# Tuning a minibinder against adenosine 5'-phosphosulfate reductase

The target is a bacterial adenosine 5'-phosphosulfate reductase.

Target sequence: MLKELDLTTLNTALSTASPQEVIRWAVDTFGARLAMQSSMQKTACALMHMAAEICPEIEIIFVDTGVHFPETLALRDEYQQRFHLNIRTVAPKLTWEEQFAKYGRHLYLYDDEFDPPGYRECCRLRKEIPFLEAVQGRFDAVIGGLMRAEGGTRSRIDVVSPDPRLPGYKIYPLAHWSEEQVDAYIREHDLPVHPLYAHGYASIGCHTCTTPIREGEPKRAGRWRHIREAHPERYKDGLYCGINLEDRRPRGS

Starting binder sequence: SIKEKINKLKAELLKLIVGAEVETREKLMGEYKKLYYKVKKIEDEEEQLKKYEEFMERVKEILK

Folding the sequences together gives this model.
């Protein structure tokens, strides 16, 4: 039976806590029923290092979509080896080739009249379902790397919020950190980061749906660029996958 | 079928492109996506296949 939390009192107390204090609290509260989700981006790198120092037994769930950059997989392996982390790789039921054969098309290239659009169905099949199958019924809480500093729908996230899909809670230890604080942590501990950041990438997802950004563009301008540029009026406020509930509300449809 | 040939070619193209060094990979992926949107407007499946075959030959030459 999941323990019900007083989220108002808890978030007041945790809003001034360090990320390490939040992770310690989560370990003490949920024990073996605590997981971490990692995408191998900078925030995930900081969190994985903190987990290694606090409780290396935390199960870290990495969803291998089958279309990650090779550099992403290499970074996962480097973190597991260097910090002795408990990383569990999960994958969609269908390989990339099997999905392609089943649908007869590249779902990630479509935003047509389907509801949901093809690119969102691709993310559902390859990211959301494998993640939910890995956590549902097994964990009462999952740590993620969202920050308010990322803006948009993320600007008002709490450190702890309910997640009905578990059911349980999502925990964002970096919610109140700035990007500068993440960068400082990475420098202080000499942490490896995704090498594509040095090649003009600012937000990194699947190699099919991620490009470098151009001068003056926001960080996520490289995510689903092919869809956004084909339908700029529809997606003037950006595109998202559905793995984070905070991102799910479509805008400007 | 011609559709099956096109789908196999698309899958092979993705494998080849992702294996390239970073700058070449990004350029070829951009070109592939532009080709995809152009070709889907073509009604003749044999012409579609020809366009993908031409691109495959170009990709293989670049990555050789």
């Amino acid at each position: 039976m999941l323990k019900e939390l007083d989220l108002t009192t808890l978030n007041t107390a945790l809003s001034t806590a360090s990320p390490q204090e939040v992770i310690r609290w989560a370990v003490d509260t949920f024990g073996a029923r605590l997981a971490m989700q990692s995408s191998m981006q900078k925030t995930a790198c900081a969190l994985m290092h903190m987990a290694a120092e606090i409780c290396p037994e935390i199960e870290i769930i990495f969803v291998d979509t089958g279309v990650h950059f090779p550099e992403t997989l290499a970074l996962r392996d480097e973190y597991q080896q260097r910090f002795h982390l408990n990383i569990r790789t999960v994958a969609p039921k269908l390989t990339w080739e099997e999905q392609f054969a089943k649908y007869g098309r590249h779902l990630y290239l479509y935003d047509d009249e389907f509801d949901p659009p093809g690119y969102r169905e691709c993310c559902r099949l390859r990211k959301e379902i494998p993640f939910l199958e890995a956590v549902q019924g097994r964990f009462d809480a999952v740590i993620g790397g969202l920050m308010r500093a990322e803006g948009g729908t993320r600007s008002r996230i709490d450190v702890v919020s309910p997640d009905p899909r578990l059911p349980g809670y999502k925990i964002y230890p970096l919610a109140h950190w700035s990007e500068e604080q993440v960068d400082a942590y990475i420098r202080e501990h000499d942490l490896p980061v995704h090498p594509l950041y040095a090649h003009g990438y600012a937000s990194i997802g699947c190699h099919t749906c991620t490009t470098p950004i151009r001068e003056g563009e926001p960080k996520r301008a490289g995510r689903w660029r092919h869809i956004r540029e084909a339908h700029p009026e529809r997606y003037k406020d950006g595109l998202y996958c559905g793995i984070n509930l905070e991102d799910r509300r479509p805008r400007g449809s | 079928s011609i559709k099956e040939k096109i789908n196999k070619l698309k899958a092979e193209l993705l494998k080849l492109i992702v294996g390239a060094e970073v700058e070449t990979r990004e350029k070829l992926m951009g070109e592939y996506k532009k080709l995809y949107y152009k070709v889907k407007k073509i009604e003749d499946e044999e012409e579609q296949l020809k366009k993908y075959e031409e691109f495959m030959e170009r990709v293989k030459e670049i990555l050789k």

Nothing here comes from a binding experiment: every structure and every effect is a prediction.

## The binder's second helix

The first mutant pairs R25M with M29Y. In the starting design, the binder's Arg25 rests against the target's Phe69 and forms a salt bridge with its Glu71, while the binder's Met29 only grazes the target's His207. The predicted effect is unfavorable, and the mutant has no reliable placement on the target. Methionine keeps a long, flexible side chain but has no charge to offer Glu71, which may be the problem, although the bulkier tyrosine could also contribute.

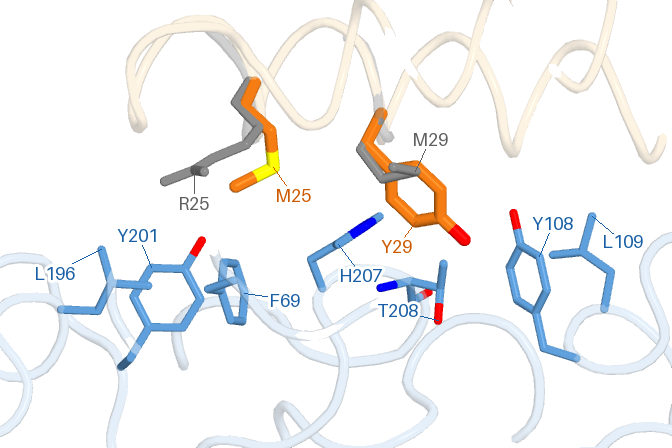
R25M and M29Y overlaid on the parent's pose near the target's Phe69 and His207, with old side chains in gray, new ones in orange and target residues in blue. In every panel, a dashed line is a polar contact in that particular model; the text follows the consensus of the predictions, so the two can differ.

R25H changes only the arginine that touches the target's Phe69 and Glu71. With this mutation, predicted binding weakens, and again no trustworthy pose emerges. Histidine is shorter than arginine and mostly uncharged at neutral pH, so it probably cannot maintain the salt bridge.

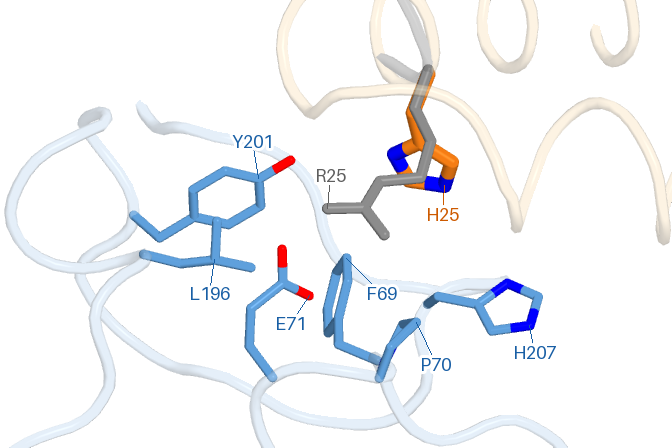
R25H overlaid on the parent's pose, with the target's Phe69, Pro70 and Glu71.

R25L comes with Y32H, which replaces a binder tyrosine that both packs against and hydrogen-bonds to the target's His106. Modelled binding comes out weaker than for the parent sequence, still the starting design, and the mutant's position on the target is uncertain. Leucine might suit the target's Phe69, but it cannot pair with Glu71. The separate effect of the smaller ring at binder position 32 is unknown.

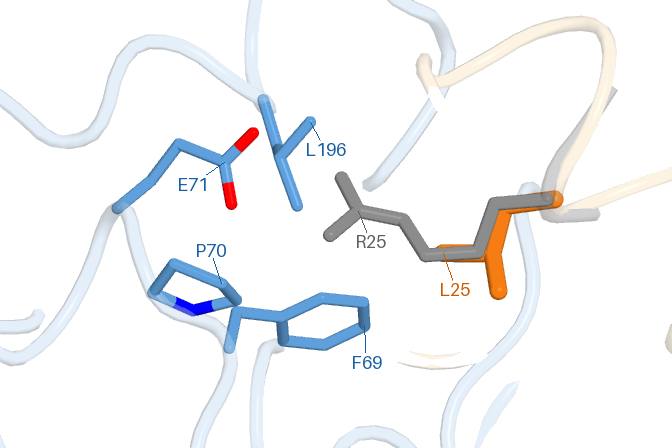
R25L overlaid on the parent's pose, beside the target's Phe69, Glu71 and Leu196.

## Charged side chains on both helices

K10M alters a lysine on the binder's first helix that lies against the target's Phe100 and His106. The predicted interface is far better than that of the parent sequence, and this mutant becomes the new parent. Met10 touches the same two rings that the lysine did. The lysine had no salt bridge there, so a reasonable inference is that methionine supplies similar reach and packing without the cost of holding a charge against an aromatic surface.

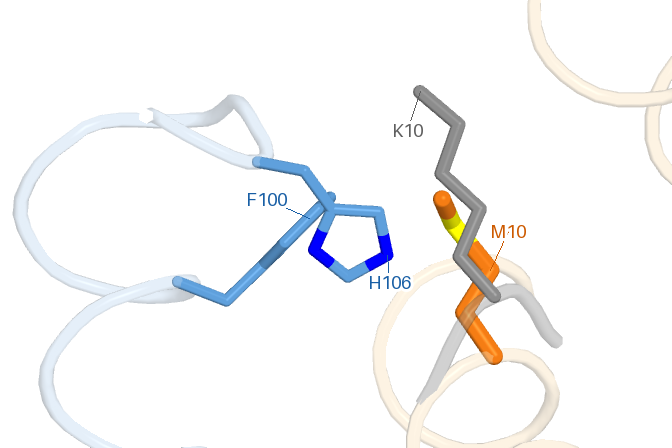
K10M with the target's Phe100 and His106.

R25E reverses the charge of the binder residue that meets the target's Phe69 and Glu71. The computed effect is strongly unfavorable, and no dependable pose is found. A glutamate here would face another glutamate, likely turning an attraction into a repulsion.

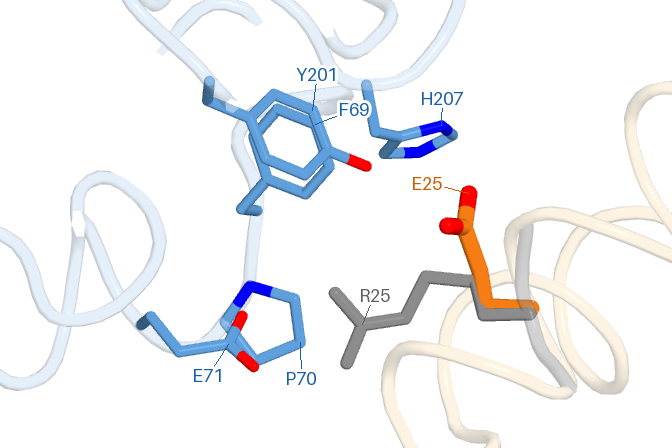
R25E overlaid on the parent's pose, near the target's Phe69 and Glu71.

K33A shortens a binder lysine that packs against the target's Leu109 and hydrogen-bonds to the backbone of its Thr208. With K33A, predicted binding weakens sharply, and the model cannot place the binder with confidence. Alanine's methyl group probably reaches neither partner. A lysine is both a hydrocarbon chain and a charged tip, and this mutation removes the two together.

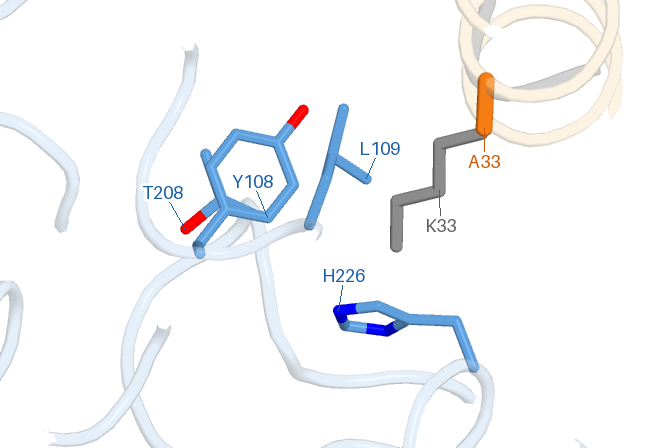
K33A with the target's Tyr108, Leu109, Thr208 and His226.

The next mutant combines R25W, E26P and M29E. Alongside Arg25 and its contacts with the target's Phe69 and Glu71, the binder's Glu26 hydrogen-bonds to the target's Tyr201 and packs against that ring and Pro212. The binder's Met29 just brushes the target's His207. Binding is predicted to be much weaker than for the parent sequence, with no credible pose. Any of the three could be responsible: tryptophan cannot form the salt bridge, proline can disrupt a helix, and glutamate brings a new charge to the interface.

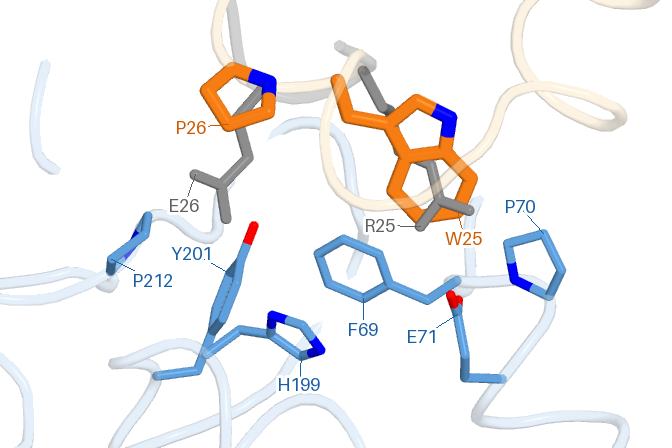
R25W and E26P overlaid on the parent's pose, with the target's Phe69, Glu71, Tyr201 and Pro212.

## Around the target's His106 and Leu109

M10F, Y36E and Y37K arrive together. In the parent, the binder's Met10 contacts the target's Phe100 and His106, and the binder's Tyr36 covers His106 and Leu109. Next to it, Tyr37 packs against Leu109 and hydrogen-bonds to its backbone. The modelled interface is far worse than the parent's. On the binder, Phe10 retains only the His106 contact, Glu36 hardly reaches Leu109, and Lys37 has no lasting contact with the target. Trading two rings for charged side chains plausibly strips the cover from a hydrophobic patch, though the change at position 10 may share the blame.

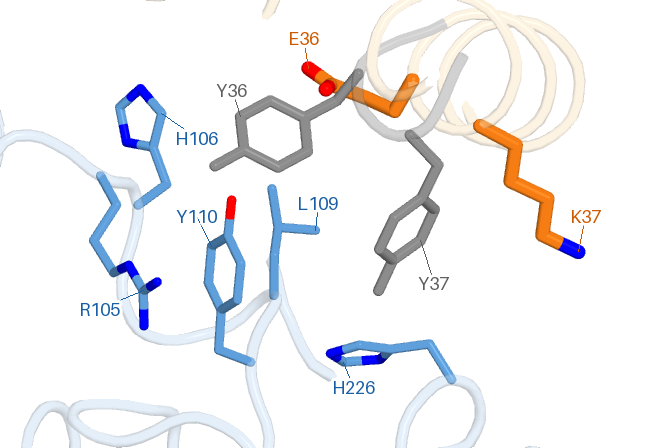
Y36E and Y37K with the target's His106, Leu109 and Tyr110.

Another triple mutant carries N7G, K33L and Y36N. The binder's Asn7 sits against the target's Phe100, Lys33 touches the target's Leu109 and Thr208 backbone, and Tyr36 lies on the target's His106 and Leu109. The predicted effect is strongly unfavorable. Gly7 is left with only a faint touch on Phe100, and Leu33 packs against the target's His226 instead of the lysine's partners. Asn36 keeps Leu109 and hydrogen-bonds to the target's Tyr108, while the binder's Lys40 gains a hydrogen bond to the Leu109 backbone. These new bonds apparently do not make up for the lost contacts, and glycine may also loosen the first helix.

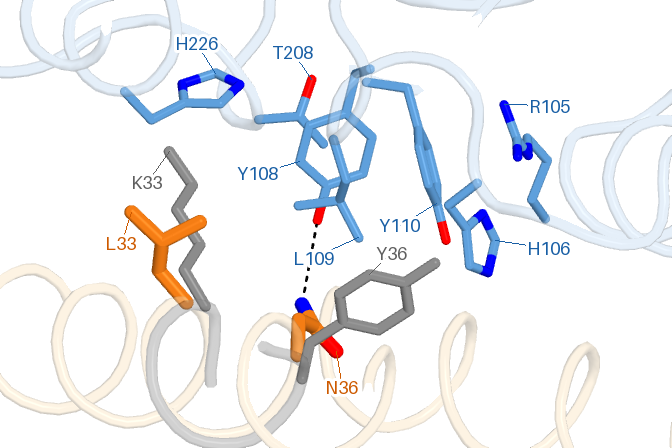
K33L and Y36N with the target's His106, Tyr108, Leu109, Thr208 and His226.

## The turn between the helices and its flanks

L14V, V22I and R25Y change three binder residues: Leu14 contacts the target's Trp96, Val22 contacts its Leu196 and His199, and Arg25 contacts its Phe69 and Glu71. With these mutations, computed binding weakens greatly and no convincing pose remains. The two aliphatic swaps are modest but cannot be cleared individually. Losing the arginine is the likeliest cause, since every replacement so far, alone or in company, has left the pose uncertain.

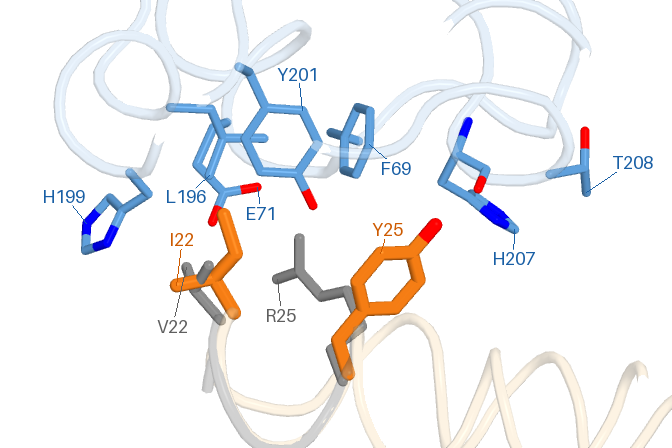
R25Y and V22I overlaid on the parent's pose, with the target's Phe69, Glu71, Leu196 and His199.

V18L and V22P sit on either side of the binder's turn. Val18 packs against the target's Pro70 and His207, and Val22 against the target's Leu196 and His199. Predicted binding comes out stronger than for the parent sequence, so both mutations are carried forward. Leu18 and Pro22 keep the same partners, and the binder's Glu23 gains a hydrogen bond to His199. Proline is often comfortable at the start of a helix and may steady the turn, while leucine offers more hydrophobic surface, but this pair does not reveal which matters.

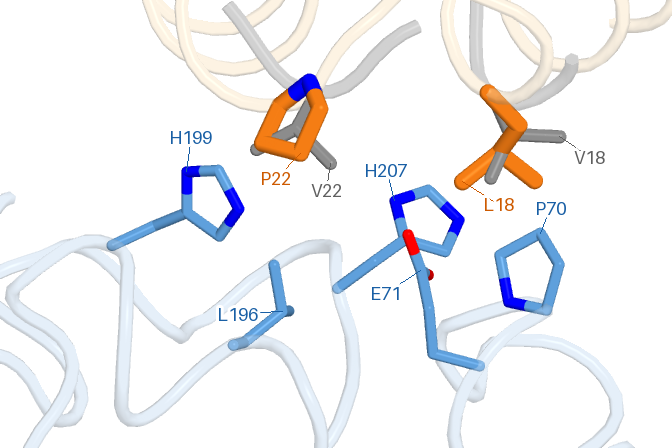
V22P and V18L with the target's Pro70, Leu196, His199 and His207.

The following mutant makes A11N and Y37F and restores the earlier valine with L18V. The binder's Ala11 is only just in contact with the target's Glu97, and Leu18 lies on the target's Pro70 and His207. The binder's Tyr37 packs against the target's Leu109 and bonds to its backbone. The interface is predicted to be better than the parent's, and the mutant takes over as parent with all three changes.

Asn11 now packs against Glu97, and Val18 keeps both of the leucine's partners. Phe37 gives up the hydrogen bond but contacts the target's Tyr110 as well as Leu109. The extra packing at positions 11 and 37 could explain the gain, though neither is tested alone. Leucine at position 18 and the hydroxyl at position 37 both appear dispensable.

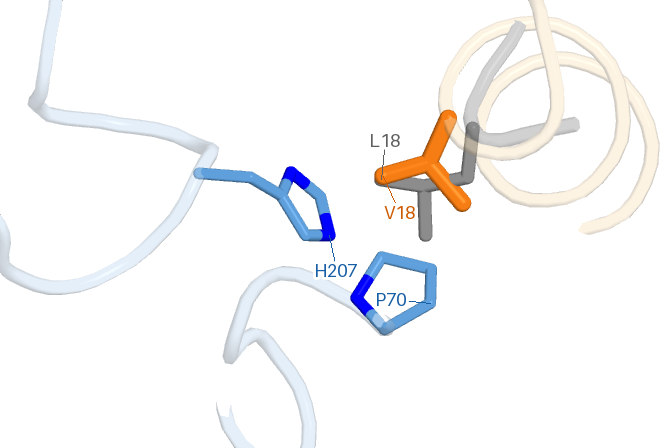
L18V with the target's Pro70 and His207.

K8V, L14M and E26R come next. In this parent, the binder's Lys8 and Leu14 only skim the target's Glu97 and Trp96, respectively, and the binder's Glu26 packs against the target's Thr211 and Pro212. The prediction shows essentially no effect, and the parent stays. Val8 makes no consistent contact, Met14 reaches the target's His207, and Arg26 keeps Pro212. Unless opposing effects cancel, these positions are tolerant, even of a charge reversal right beside Arg25.

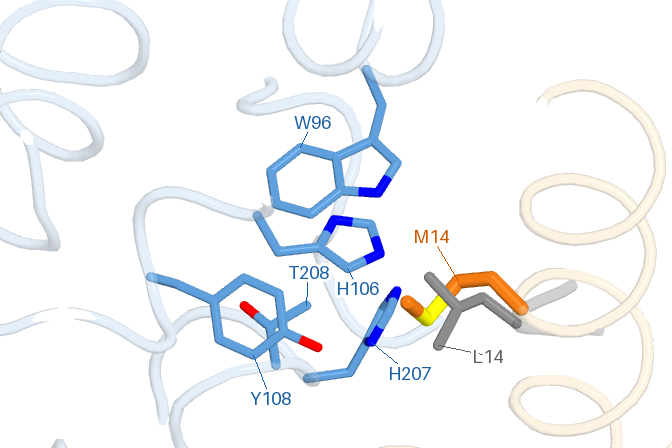
L14M with the target's Trp96, His106 and His207.

N7Q is paired with P22V. The binder's Asn7 now hydrogen-bonds to the backbone of the target's Glu97 as well as packing against its Phe100, and the binder's Pro22 rests on the target's Leu196 and His199. With this pair, modelled binding holds steady, so neither mutation is kept.

Gln7 keeps Phe100 without the hydrogen bond, and Val22 has the same partners as the proline. Elsewhere, the binder's Glu26 trades the target's Thr211 for packing and a hydrogen bond with Tyr201, and the binder's Phe37 picks up the target's His226. The binder's Met10 and Met29 lose touch with the target's His106 and His207, respectively. These shifts may balance out, and they caution against crediting proline alone for the earlier gain.

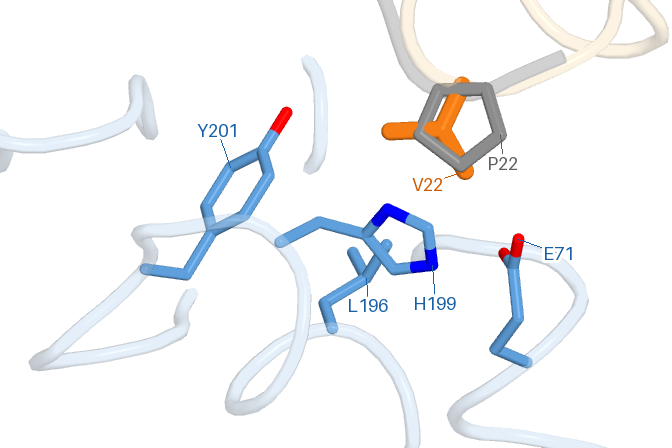
P22V with the target's Leu196, His199 and Tyr201.

## The target's loops and Phe100

Y36M replaces a binder tyrosine that, in the current parent, packs against the target's His106, Leu109 and Tyr110 and hydrogen-bonds to Tyr110 and the His106 backbone. Computed binding comes out far weaker than for the parent sequence. Met36 holds on to Leu109 alone. The binder's Tyr32 also loses its packing and hydrogen bond with His106, and its Met29 loses the target's His207. A new hydrogen bond from the binder's Glu26 to the target's Tyr201 does not offset this.

This single mutation suggests that hydrophobicity is not enough at position 36. Tyrosine's broad ring and polar hydroxyl seem to fit this loop together, which agrees with the poor predictions for the mutants carrying glutamate or asparagine there.

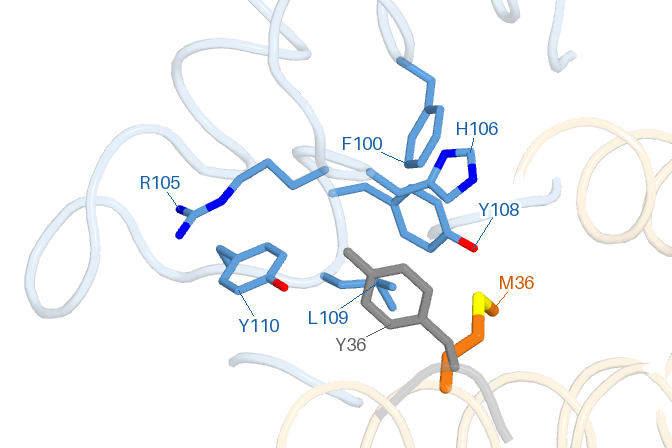
Y36M with the target's His106, Leu109 and Tyr110.

E26S trims the binder glutamate that lies against the target's Thr211 and Pro212. The predicted interface is about as good as the parent's, and the parent is retained. Ser26 still touches Pro212. Together with the arginine tolerated earlier, this suggests that neither negative charge nor length matters much here.

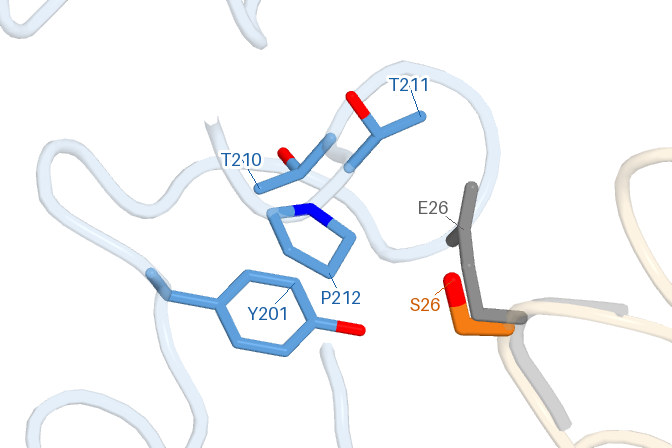
E26S with the target's Tyr201, Thr211 and Pro212.

K40R changes a binder lysine that hydrogen-bonds to the backbone of the target's Gly104. No appreciable effect is predicted, and the lysine stays. Arg40 preserves that bond, adds another to the target's Tyr110 and packs against the target's Arg105. This also brings two positive charges close together, which may cancel the benefit of the added contacts.

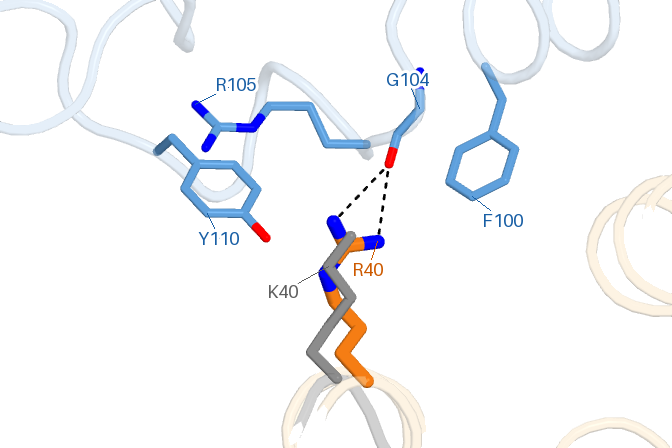
K40R with the target's Gly104, Arg105 and Tyr110.

N7Y puts a ring in place of the binder asparagine that touches the target's Phe100 and bonds to its Glu97 backbone. With N7Y, predicted binding is about unchanged, and the mutation is not adopted. Tyr7 packs against the target's Phe100 and Ala101 but lacks the hydrogen bond, and the binder's Met10 and Met29 slip away from the target's His106 and His207, respectively. It looks like an even exchange of contacts.

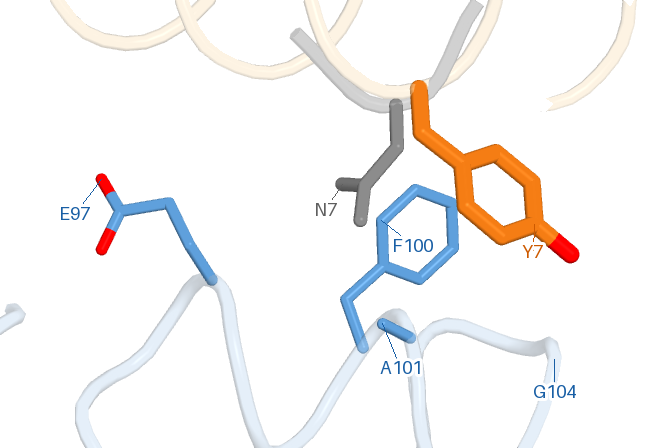
N7Y with the target's Glu97, Phe100 and Ala101.

## What this target wants from a binder

The best design carries K10M, A11N, V22P and Y37F. Its interface is modelled with confidence, and it is predicted to bind far better than the starting design.

Final binder sequence: SIKEKINKLMNELLKLIVGAEPETREKLMGEYKKLYFKVKKIEDEEEQLKKYEEFMERVKEILK

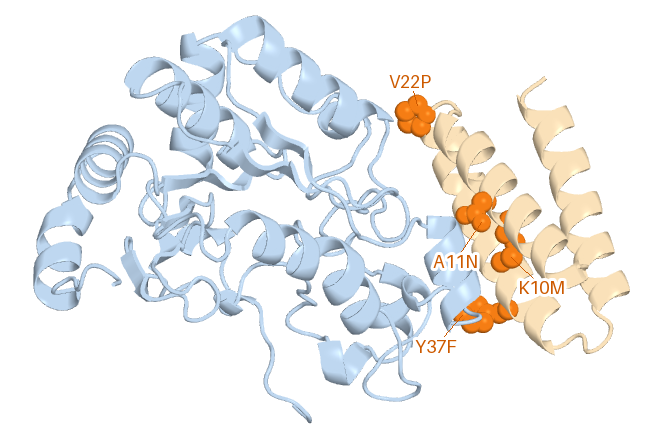
The whole final complex, with the target in pale blue, the binder in pale orange and the side chains that differ from the start as orange spheres.

The predictions favor a binder built around three residues on the second helix: Arg25, Lys33 and Tyr36. Arginine at position 25 packs against the target's Phe69 and pairs with its Glu71, and none of the neutral or acidic replacements yields a reliable pose. Position 33 seems to need a long side chain that reaches the target's Leu109. Position 36 favors tyrosine, which both covers and hydrogen-bonds to the target's loop from His106 to Tyr110. On the first helix, the clearest gain comes from an uncharged, flexible methionine at position 10, against the target's Phe100 and His106.

The evidence for the supporting binder positions is less direct. The predictions are consistent with aromatic rings at 32 and 37, asparagine at 11, valine or leucine at 18, and proline or valine at 22. There is room to vary position 7 among asparagine, glutamine and tyrosine, position 26 among glutamate, serine and arginine, and position 40 between lysine and arginine.

The predictions argue against removing or reversing the charge at binder position 25, cutting Lys33 down to alanine, or giving up the tyrosine at 36, even for another hydrophobic residue. Mutants with a mid-helix proline or with charges in place of the rings at 36 and 37 also fare poorly, although other mutations accompany those changes.